# Side-chain requirements for a minibinder against a Pseudoalteromonas OmpR/PhoB-type domain

The binder covers a surface of an OmpR/PhoB-type domain-containing protein from Pseudoalteromonas, made up of a helix rich in basic residues and the loops and short strands beside it.

Target sequence: MNTVAANSSDNAMELNKGFIFYHGEDYILSENQEVVKLEPLASKALLYLIEHSERAVSVEELLVKVWGSKFKSMKVVNRCVCLARKALADDMRNPKFIKTIPKRGYKFVGHCMIKNHYLELTAH

Starting sequence of the 64-residue minibinder: QEEEEKEEEELEKIDELAKEVLEENEEKFSEFLGMEADENTILDFFYDYYFFNGNKKTLEFLAQ

Here is the predicted structure of the unmutated complex.
């Protein structure tokens, strides 16, 4: 039995059953093979929310962690979250991926499955 | 580049109008959103609206 070596560039995230997020390459692939390119900061913000999905993430935390400065306007966060929602065909009033929590910030509420070796693990 | 400056100007106007909505219509808009209205939730909604519908339709909506 030969183990296939992991390829670090293959770190992909299946989000619910409809999307694959290639966060290293800043795009989302839908079930129907449509590719949606994300601006780098929108991609980083989405990744950060997914990685901390156990809790709400405040706007200030996103400014620090994604923009590197809490002194940027909160609207840069609003813009990037909105672009990520559009790429996921999400709806803030009925969220399947990104929930806005008043006075708290944002929470990833979708389901994420890491696909480091998706094709290699499913080839049997 | 000129499109990036145009977007920034359009979003700044939307920011100002959204604050007026919050100050004048918080309860009504909270019922519309299905969540507590604050600066962040109102901006999230209008930015979603702007990116789907464009500036003209967004301003028309805000003027209602």
């Amino acid at each position: 039995m030969n183990t296939v070596a992991a390829n670090s560039s293959d770190n992909a995230m299946e989000l619910n059953k409809g999307f694959i997020f290639y966060h290293g390459e800043d795009y989302i692939l839908s079930e129907n093979q449509e590719v949606v390119k994300l601006e780098p900061l929108a991609s980083k913000a989405l990744l950060y929310l997914i990685e901390h999905s156990e809790r709400a993430v405040s706007v200030e935390e996103l400014l620090v962690k994604v923009w590197g400065s809490k002194f940027k306007s909160m609207k840069v966060v609003n813009r990037c979250v909105c672009l990520a929602r559009k790429a996921l065909a999400d709806d803030m009033r009925n969220p399947k991926f990104i929930k806005t929590i008043p006075k708290r910030g944002y929470k990833f509420v979708g389901h994420c499955m890491i696909k480091n070796h998706y094709l290699e693990l499913t080839a049997h | 580049q000129e499109e990036e400056e145009k977007e920034e100007e359009e979003l700044e106007k939307i920011d100002e109008l959204a604050k007026e909505v919050l100050e004048e219509n918080e309860e009504k808009f909270s019922e519309f959103l299905g969540m507590e209205a604050d600066e962040n939730t109102i901006l999230d909604f209008f930015y979603d609206y702007y990116f789907f519908n464009g500036n003209k339709k967004t301003l028309e909506f805000l003027a209602q």

The target's helix presents K75, N78, R79, C82, R85 and K86, followed by a loop bearing M92 and R93 and a region running from T100 to Y106. The binder lies across these mainly through its second helix. All structures and binding outcomes here come from computed models of the interface, not from measurement. Each variant is compared with the parent sequence, the best design up to that point, and changes always refer to binder residues.

## 1. L33K + N40Y

L33K + N40Y is predicted to be severely deleterious. In the parent sequence, binder L33 only grazes target R93, while N40 rests on target M74 and hydrogen-bonds to N78 and Y106. The variant has no reliable pose, so its contacts cannot tell us which change is responsible.

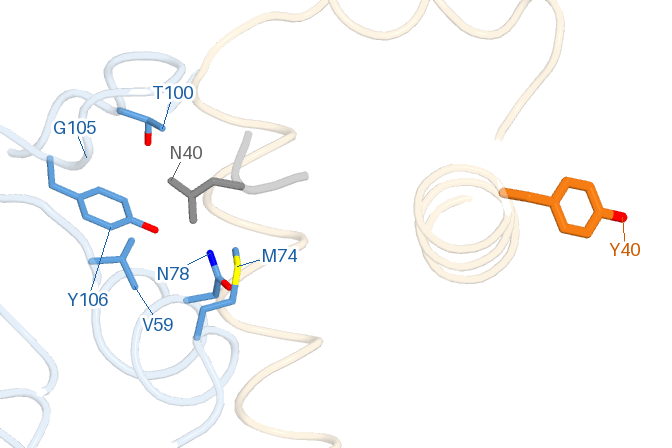
N40Y, with the variant laid onto the earlier pose, showing the old side chain in gray, the new in orange, and target residues including M74, N78 and Y106 in blue. Throughout, dashed lines are the polar contacts of just the one model drawn; some don't hold up in repeat predictions, and the text doesn't count them.

## 2. E12Q + M35S

E12Q + M35S gives a predicted loss. Position 12 gives up a marginal contact with target K75. Binder M35 lies against target M92 and P102, whereas the serine meets K86 in a different pose. Methionine may help to locate the binder through nonpolar contact, although its effect is not isolated.

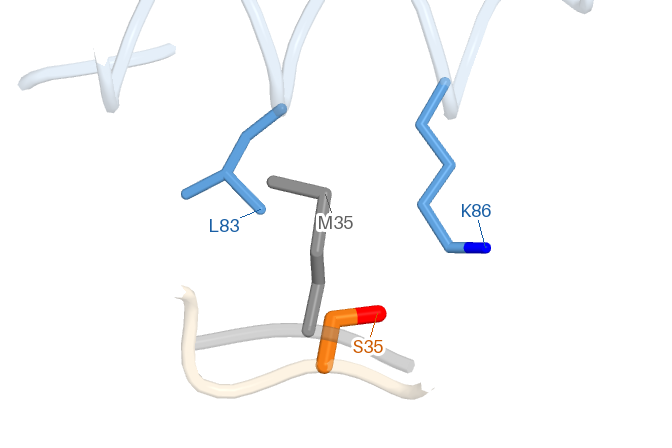
M35S near target L83 and K86, with the old binder laid onto the new pose.

## 3. E12L + T41S

With E12L + T41S, predicted affinity decreases. Leucine at position 12 makes no lasting target contact. Binder T41 packs against target P102, but serine only brushes M92, T100 and P102. Losing threonine's methyl group plausibly loosens the fit, and losing an acid near target K75 may also contribute.

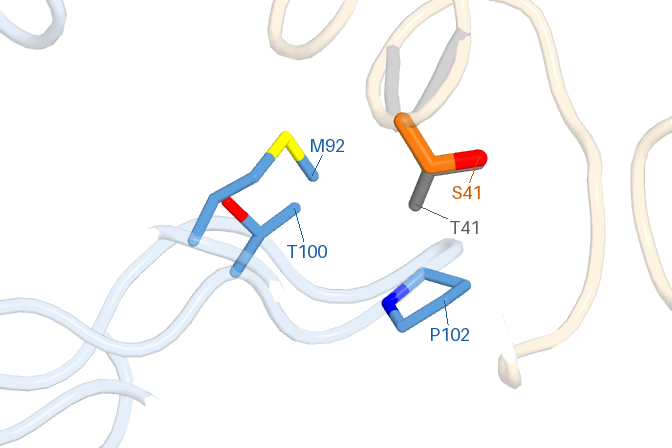
T41S beside target M92, T100 and P102.

## 4. E12Q + L43Y

E12Q + L43Y is expected to yield a weaker binder. Binder L43 originally sits against target N78, and E12 lightly touches K75. The variant cannot be placed with confidence, leaving the cause open. Every replacement of E12 so far accompanies a loss, but always alongside another change.

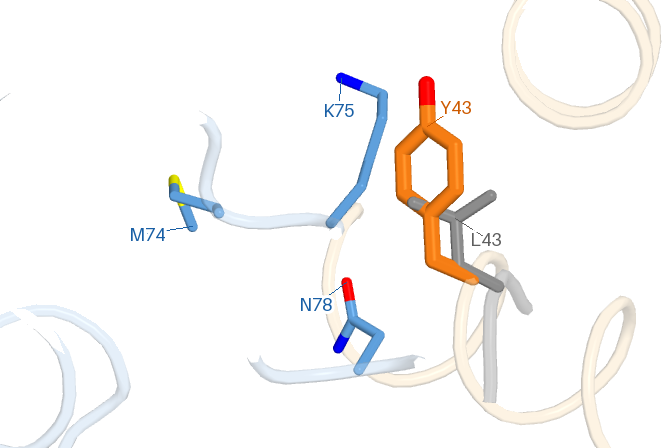
L43Y beside target M74, K75 and N78.

## 5. F52K + K56E

F52K + K56E is predicted to be beneficial. Binder F52 packs against target K86, whereas the lysine forms a salt bridge with D91 and a hydrogen bond to the backbone of D90. A flexible cation appears well suited to this acidic stretch of loop. Position 56 has no persistent contact before or after, though it could act through overall charge.

The gain comes even though binder D48 leaves target C82 and approaches the like-charged D91, and N40 loses contact with M74. Both changes enter the parent sequence.

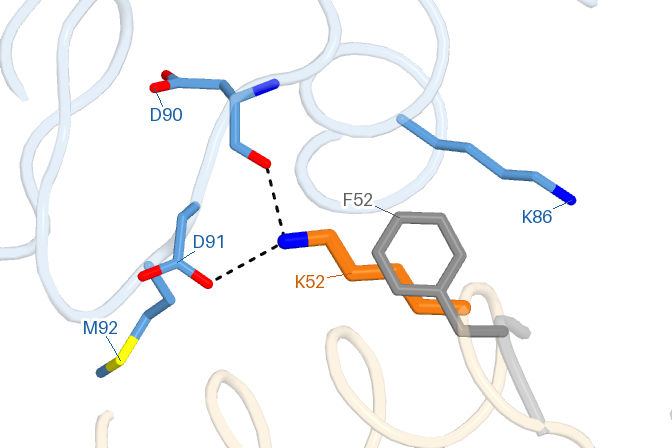
F52K with target K86, D90, D91 and M92.

## 6. F32Y + L43I

F32Y + L43I is predicted to be neutral. Tyrosine retains the packing and backbone hydrogen bond that binder F32 makes with target R93, and adds a further hydrogen bond. Isoleucine settles against target N78, which L43 now scarcely reaches. These additions bring no evident net benefit, and neither change is kept.

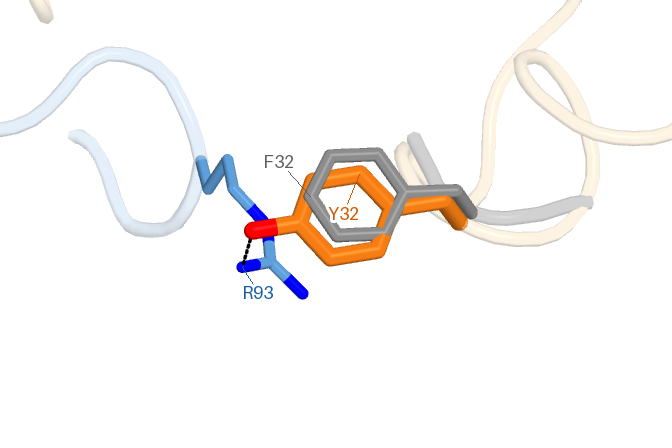
F32Y beside target R93.

## 7. T41D + D44Q

A large predicted loss follows T41D + D44Q. Binder D44 forms a salt bridge with target R85 and hydrogen bonds to T100 and Y106. Glutamine still bonds to Y106 and engages N78, but loses the R85 and T100 interactions. Position 41 trades packing on target P102 for a bond to the K103 backbone, which binder D38 relinquishes. The new hydrogen bonds seem a poor substitute for the lost charge pair and packing.

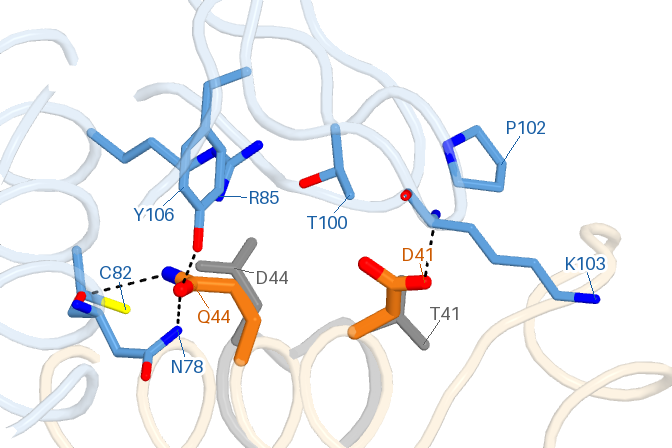
T41D + D44Q among target N78, R85, T100, P102, K103 and Y106.

## 8. N40Q + L43M

N40Q + L43M is predicted to be tolerated, with affinity about unchanged. Glutamine exchanges hydrogen bonds to target N78 and Y106 for packing on T100 and Y106 and a bond to the G105 backbone. Methionine spreads across target M74, K75 and N78. Binder D44, however, loses its salt bridge with R85, which may offset the extra packing. The parent sequence stands.

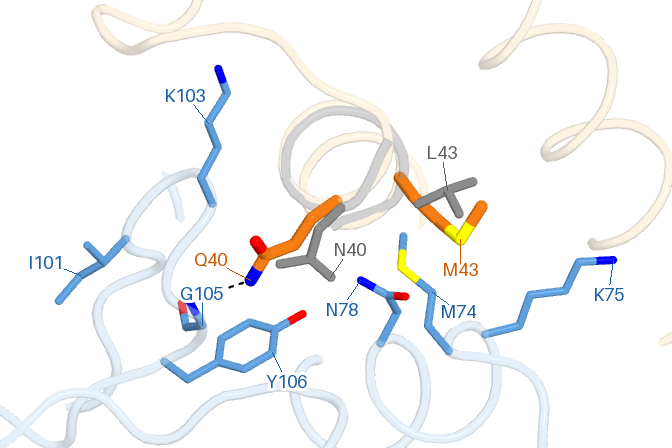
N40Q + L43M with target M74, K75, N78, G105 and Y106.

## 9. E7N + F45G

E7N + F45G is predicted to be highly damaging. Asparagine abandons the salt bridge between binder E7 and target R79. Glycine removes the ring that lies against target M92 and R93, and may also destabilize the second helix. Either loss could matter, and new packing by binder L11, N40 and L43 does not compensate.

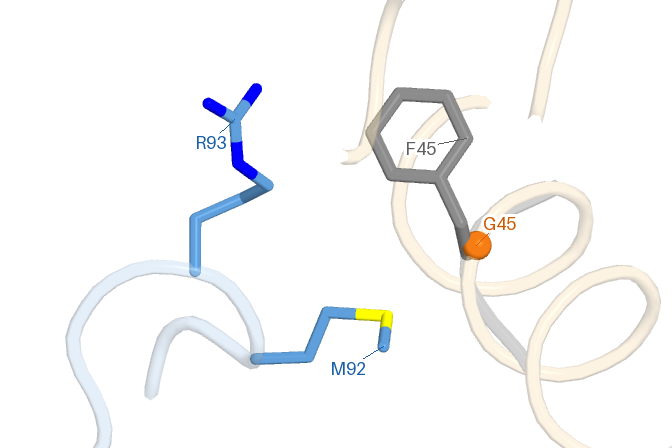
F45G beside target M92 and R93.

## 10. N40F + Y47F

Predicted affinity increases with N40F + Y47F. Position 40 gives up its hydrogen bonds to target N78 and Y106 and instead lays a ring against V59, T100, G105 and Y106. Position 47 loses its hydroxyl and shifts from target N78, R79 and C82 to K75 and N78.

Burial of nonpolar surface at position 40 is a plausible explanation, though not an isolated one. The similar tyrosine in variant 1 fared badly, perhaps because of its hydroxyl or the accompanying L33K. Both new phenylalanines are carried forward.

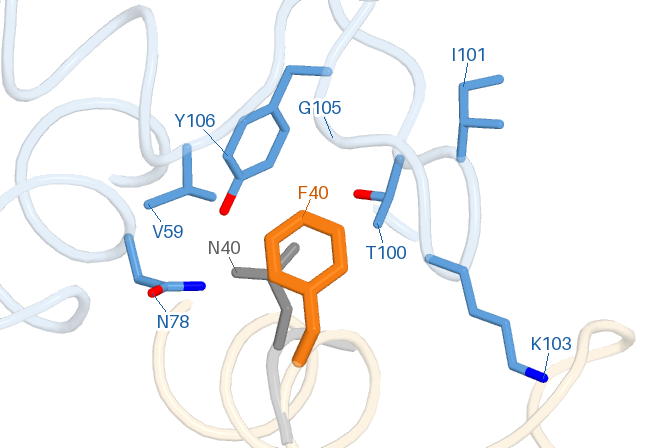
N40F among target V59, N78, T100, G105 and Y106.

## 11. F32D + D44G

F32D + D44G is expected to produce a much weaker binder. Aspartate at position 32 hardly reaches target R93, despite its opposite charge, and loses the phenylalanine's packing and backbone hydrogen bond. Glycine at position 44 removes the salt bridge to target R85 and the hydrogen bonds to T100 and Y106. Both sites are stripped at once, so the cost cannot be divided between them.

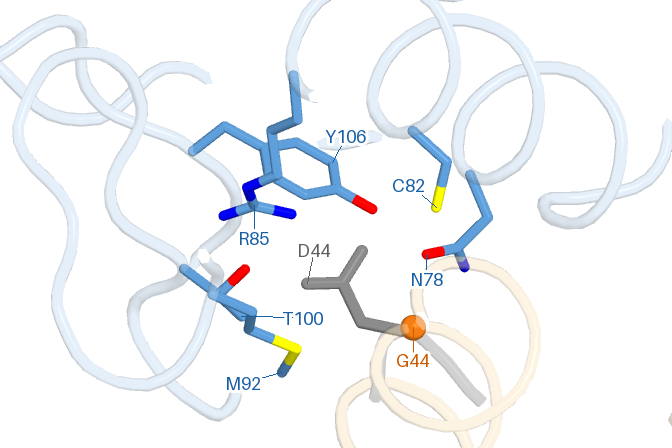
D44G with target N78, R85, M92, T100 and Y106.

## 12. D38S + F40I

D38S + F40I is predicted to be deleterious. Serine comes closer to target K103 but removes a negative charge beside it. Isoleucine retains contact with target T100, G105 and Y106 and gains P102, yet no longer reaches V59. Binder F32, M35 and D44 also lose some packing, suggesting that a shorter, branched residue may seat this region less well than a ring.

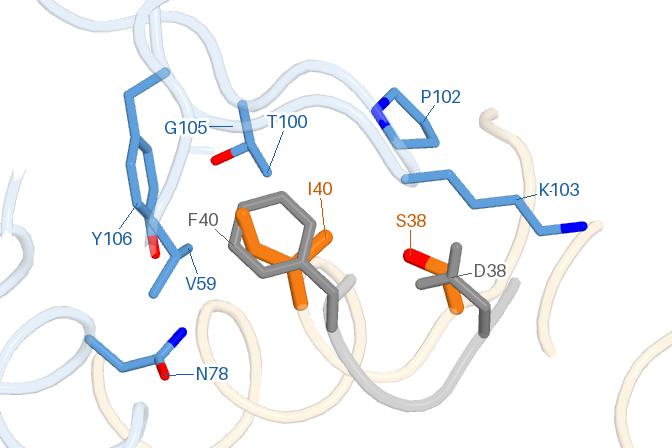
D38S + F40I with target V59, T100, P102, K103, G105 and Y106.

## 13. E7R + K52M

For E7R + K52M, predicted affinity decreases sharply. The changes remove the salt bridges from binder E7 to target R79 and from K52 to D91. The binder adopts another pose, with R7 on target P102 and M52 against T100, P102, G105 and Y106. These charge pairs may help set its orientation, and an arginine facing R79 would presumably be repelled.

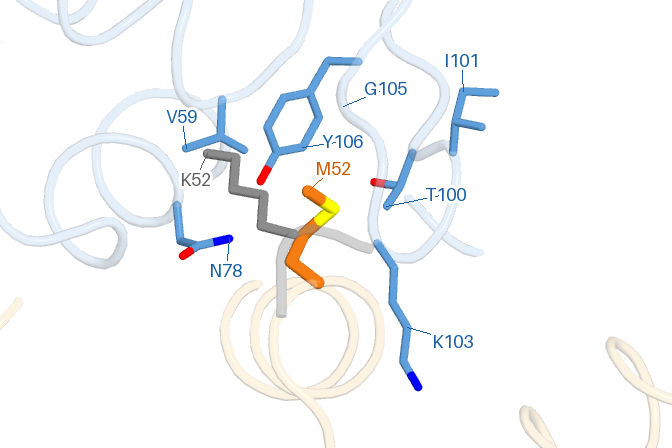
K52M near target T100, G105 and Y106, with the old binder laid onto the new pose.

## 14. F40W + L43R

F40W + L43R brings a predicted gain. Tryptophan preserves the phenylalanine's contacts, extends to target I101 and P102, and hydrogen-bonds to Y106. Its broad ring system offers both nonpolar surface and a hydrogen-bond donor, which appears to suit this patch. Arginine lies along target K75 and N78 and hydrogen-bonds to N78, while binder F47 leaves K75 and M35 gains T100. Either change could contribute, and both join the parent sequence.

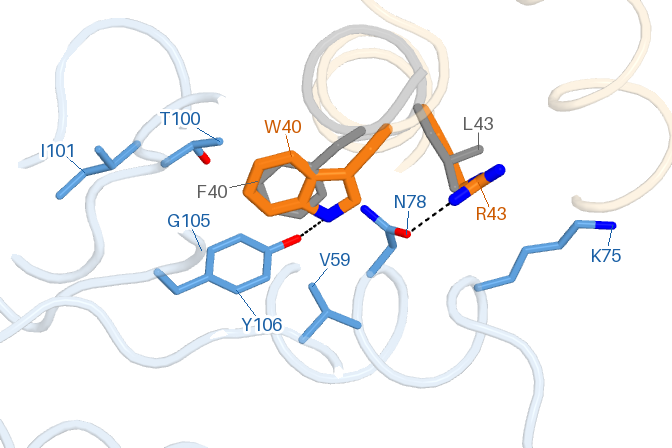
F40W + L43R with target V59, K75, N78, T100, I101 and Y106.

## 15. L11Q + K52N

L11Q + K52N is predicted to be strongly damaging. In the parent sequence, binder L11 rests against target R79, and K52 engages D90 and D91. Asparagine is uncharged and cannot preserve that salt bridge, but no dependable pose emerges, so the structural cause remains uncertain.

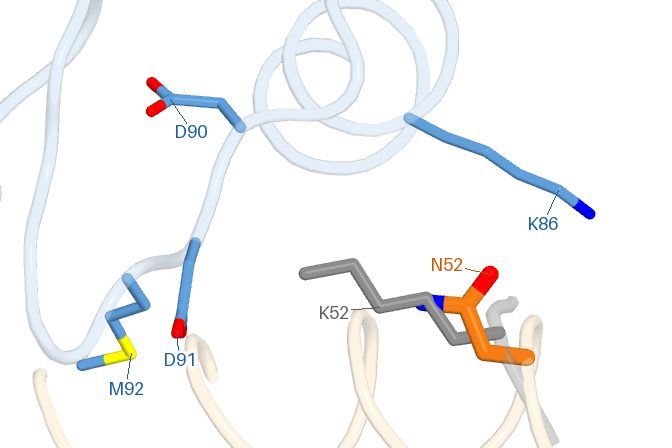
K52N beside target K86, D90, D91 and M92.

## 16. F32E + W40V

F32E + W40V leads to a large predicted loss. Glutamate, like aspartate before it, makes only fleeting contact with target R93. Valine retains V59 but gives up the tryptophan's contacts from T100 to Y106, and binder M35 and D48 lose interactions with T100 and M92, respectively. Removing both aromatic side chains probably leaves too little surface buried.

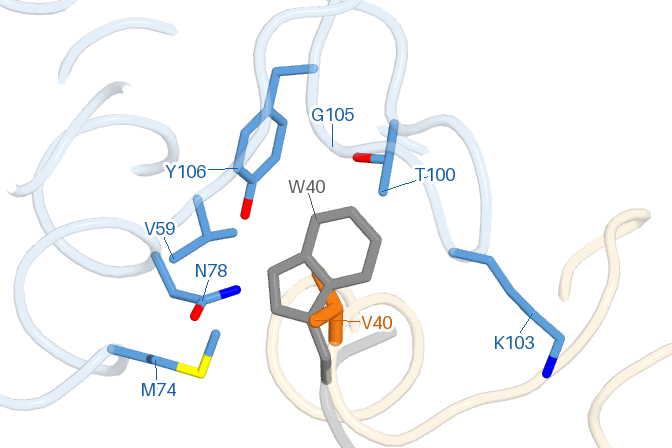
W40V with target V59, T100, G105 and Y106.

## What the target wants from a binder

The best design overall is variant 14, which carries N40W + L43R + Y47F + F52K + K56E relative to the start. It has a confidently modelled interface and is expected to be a much stronger binder than the starting design.

Final sequence: QEEEEKEEEELEKIDELAKEVLEENEEKFSEFLGMEADEWTIRDFFFDYYFKNGNEKTLEFLAQ

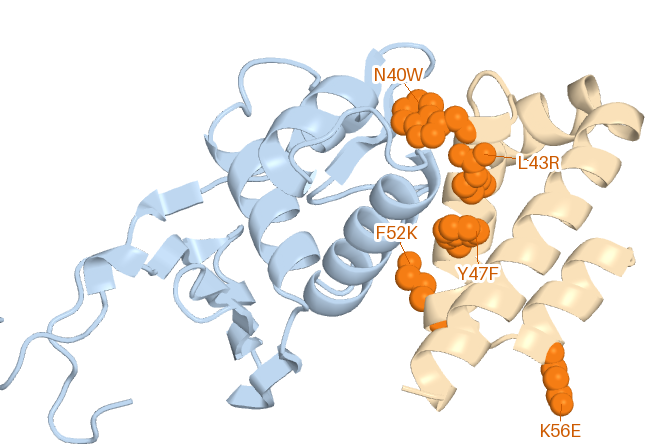
The final complex, with the target in pale blue, the binder in pale orange and the side chains that differ from the start as orange spheres.

Because every variant pairs its changes, preferences at single positions remain inferences. The predictions favor tryptophan, or else phenylalanine, at binder position 40, covering target V59, T100, G105 and Y106. They also favor keeping aromatic rings at 32 and 45 against target R93, with M35 and T41 packing on P102. Binder F47 and F51 cover the target helix around R79 and C82, although F51 is never varied. Position 43 accepts several aliphatic side chains, and arginine there adds a hydrogen bond to target N78.

Around this packing, the predictions favor complementary charges: binder E7 opposite target R79, E12 and D15 opposite K75, D44 opposite R85, and K52 opposite D91. Aspartate at 44 also hydrogen-bonds to target N78, T100 and Y106. On the same evidence, the changes to avoid are acids at 32, shorter branched residues at 40, glycine at 44 or 45, trimming of M35 or T41, and removal of the charges at 7, 12, 44 or 52.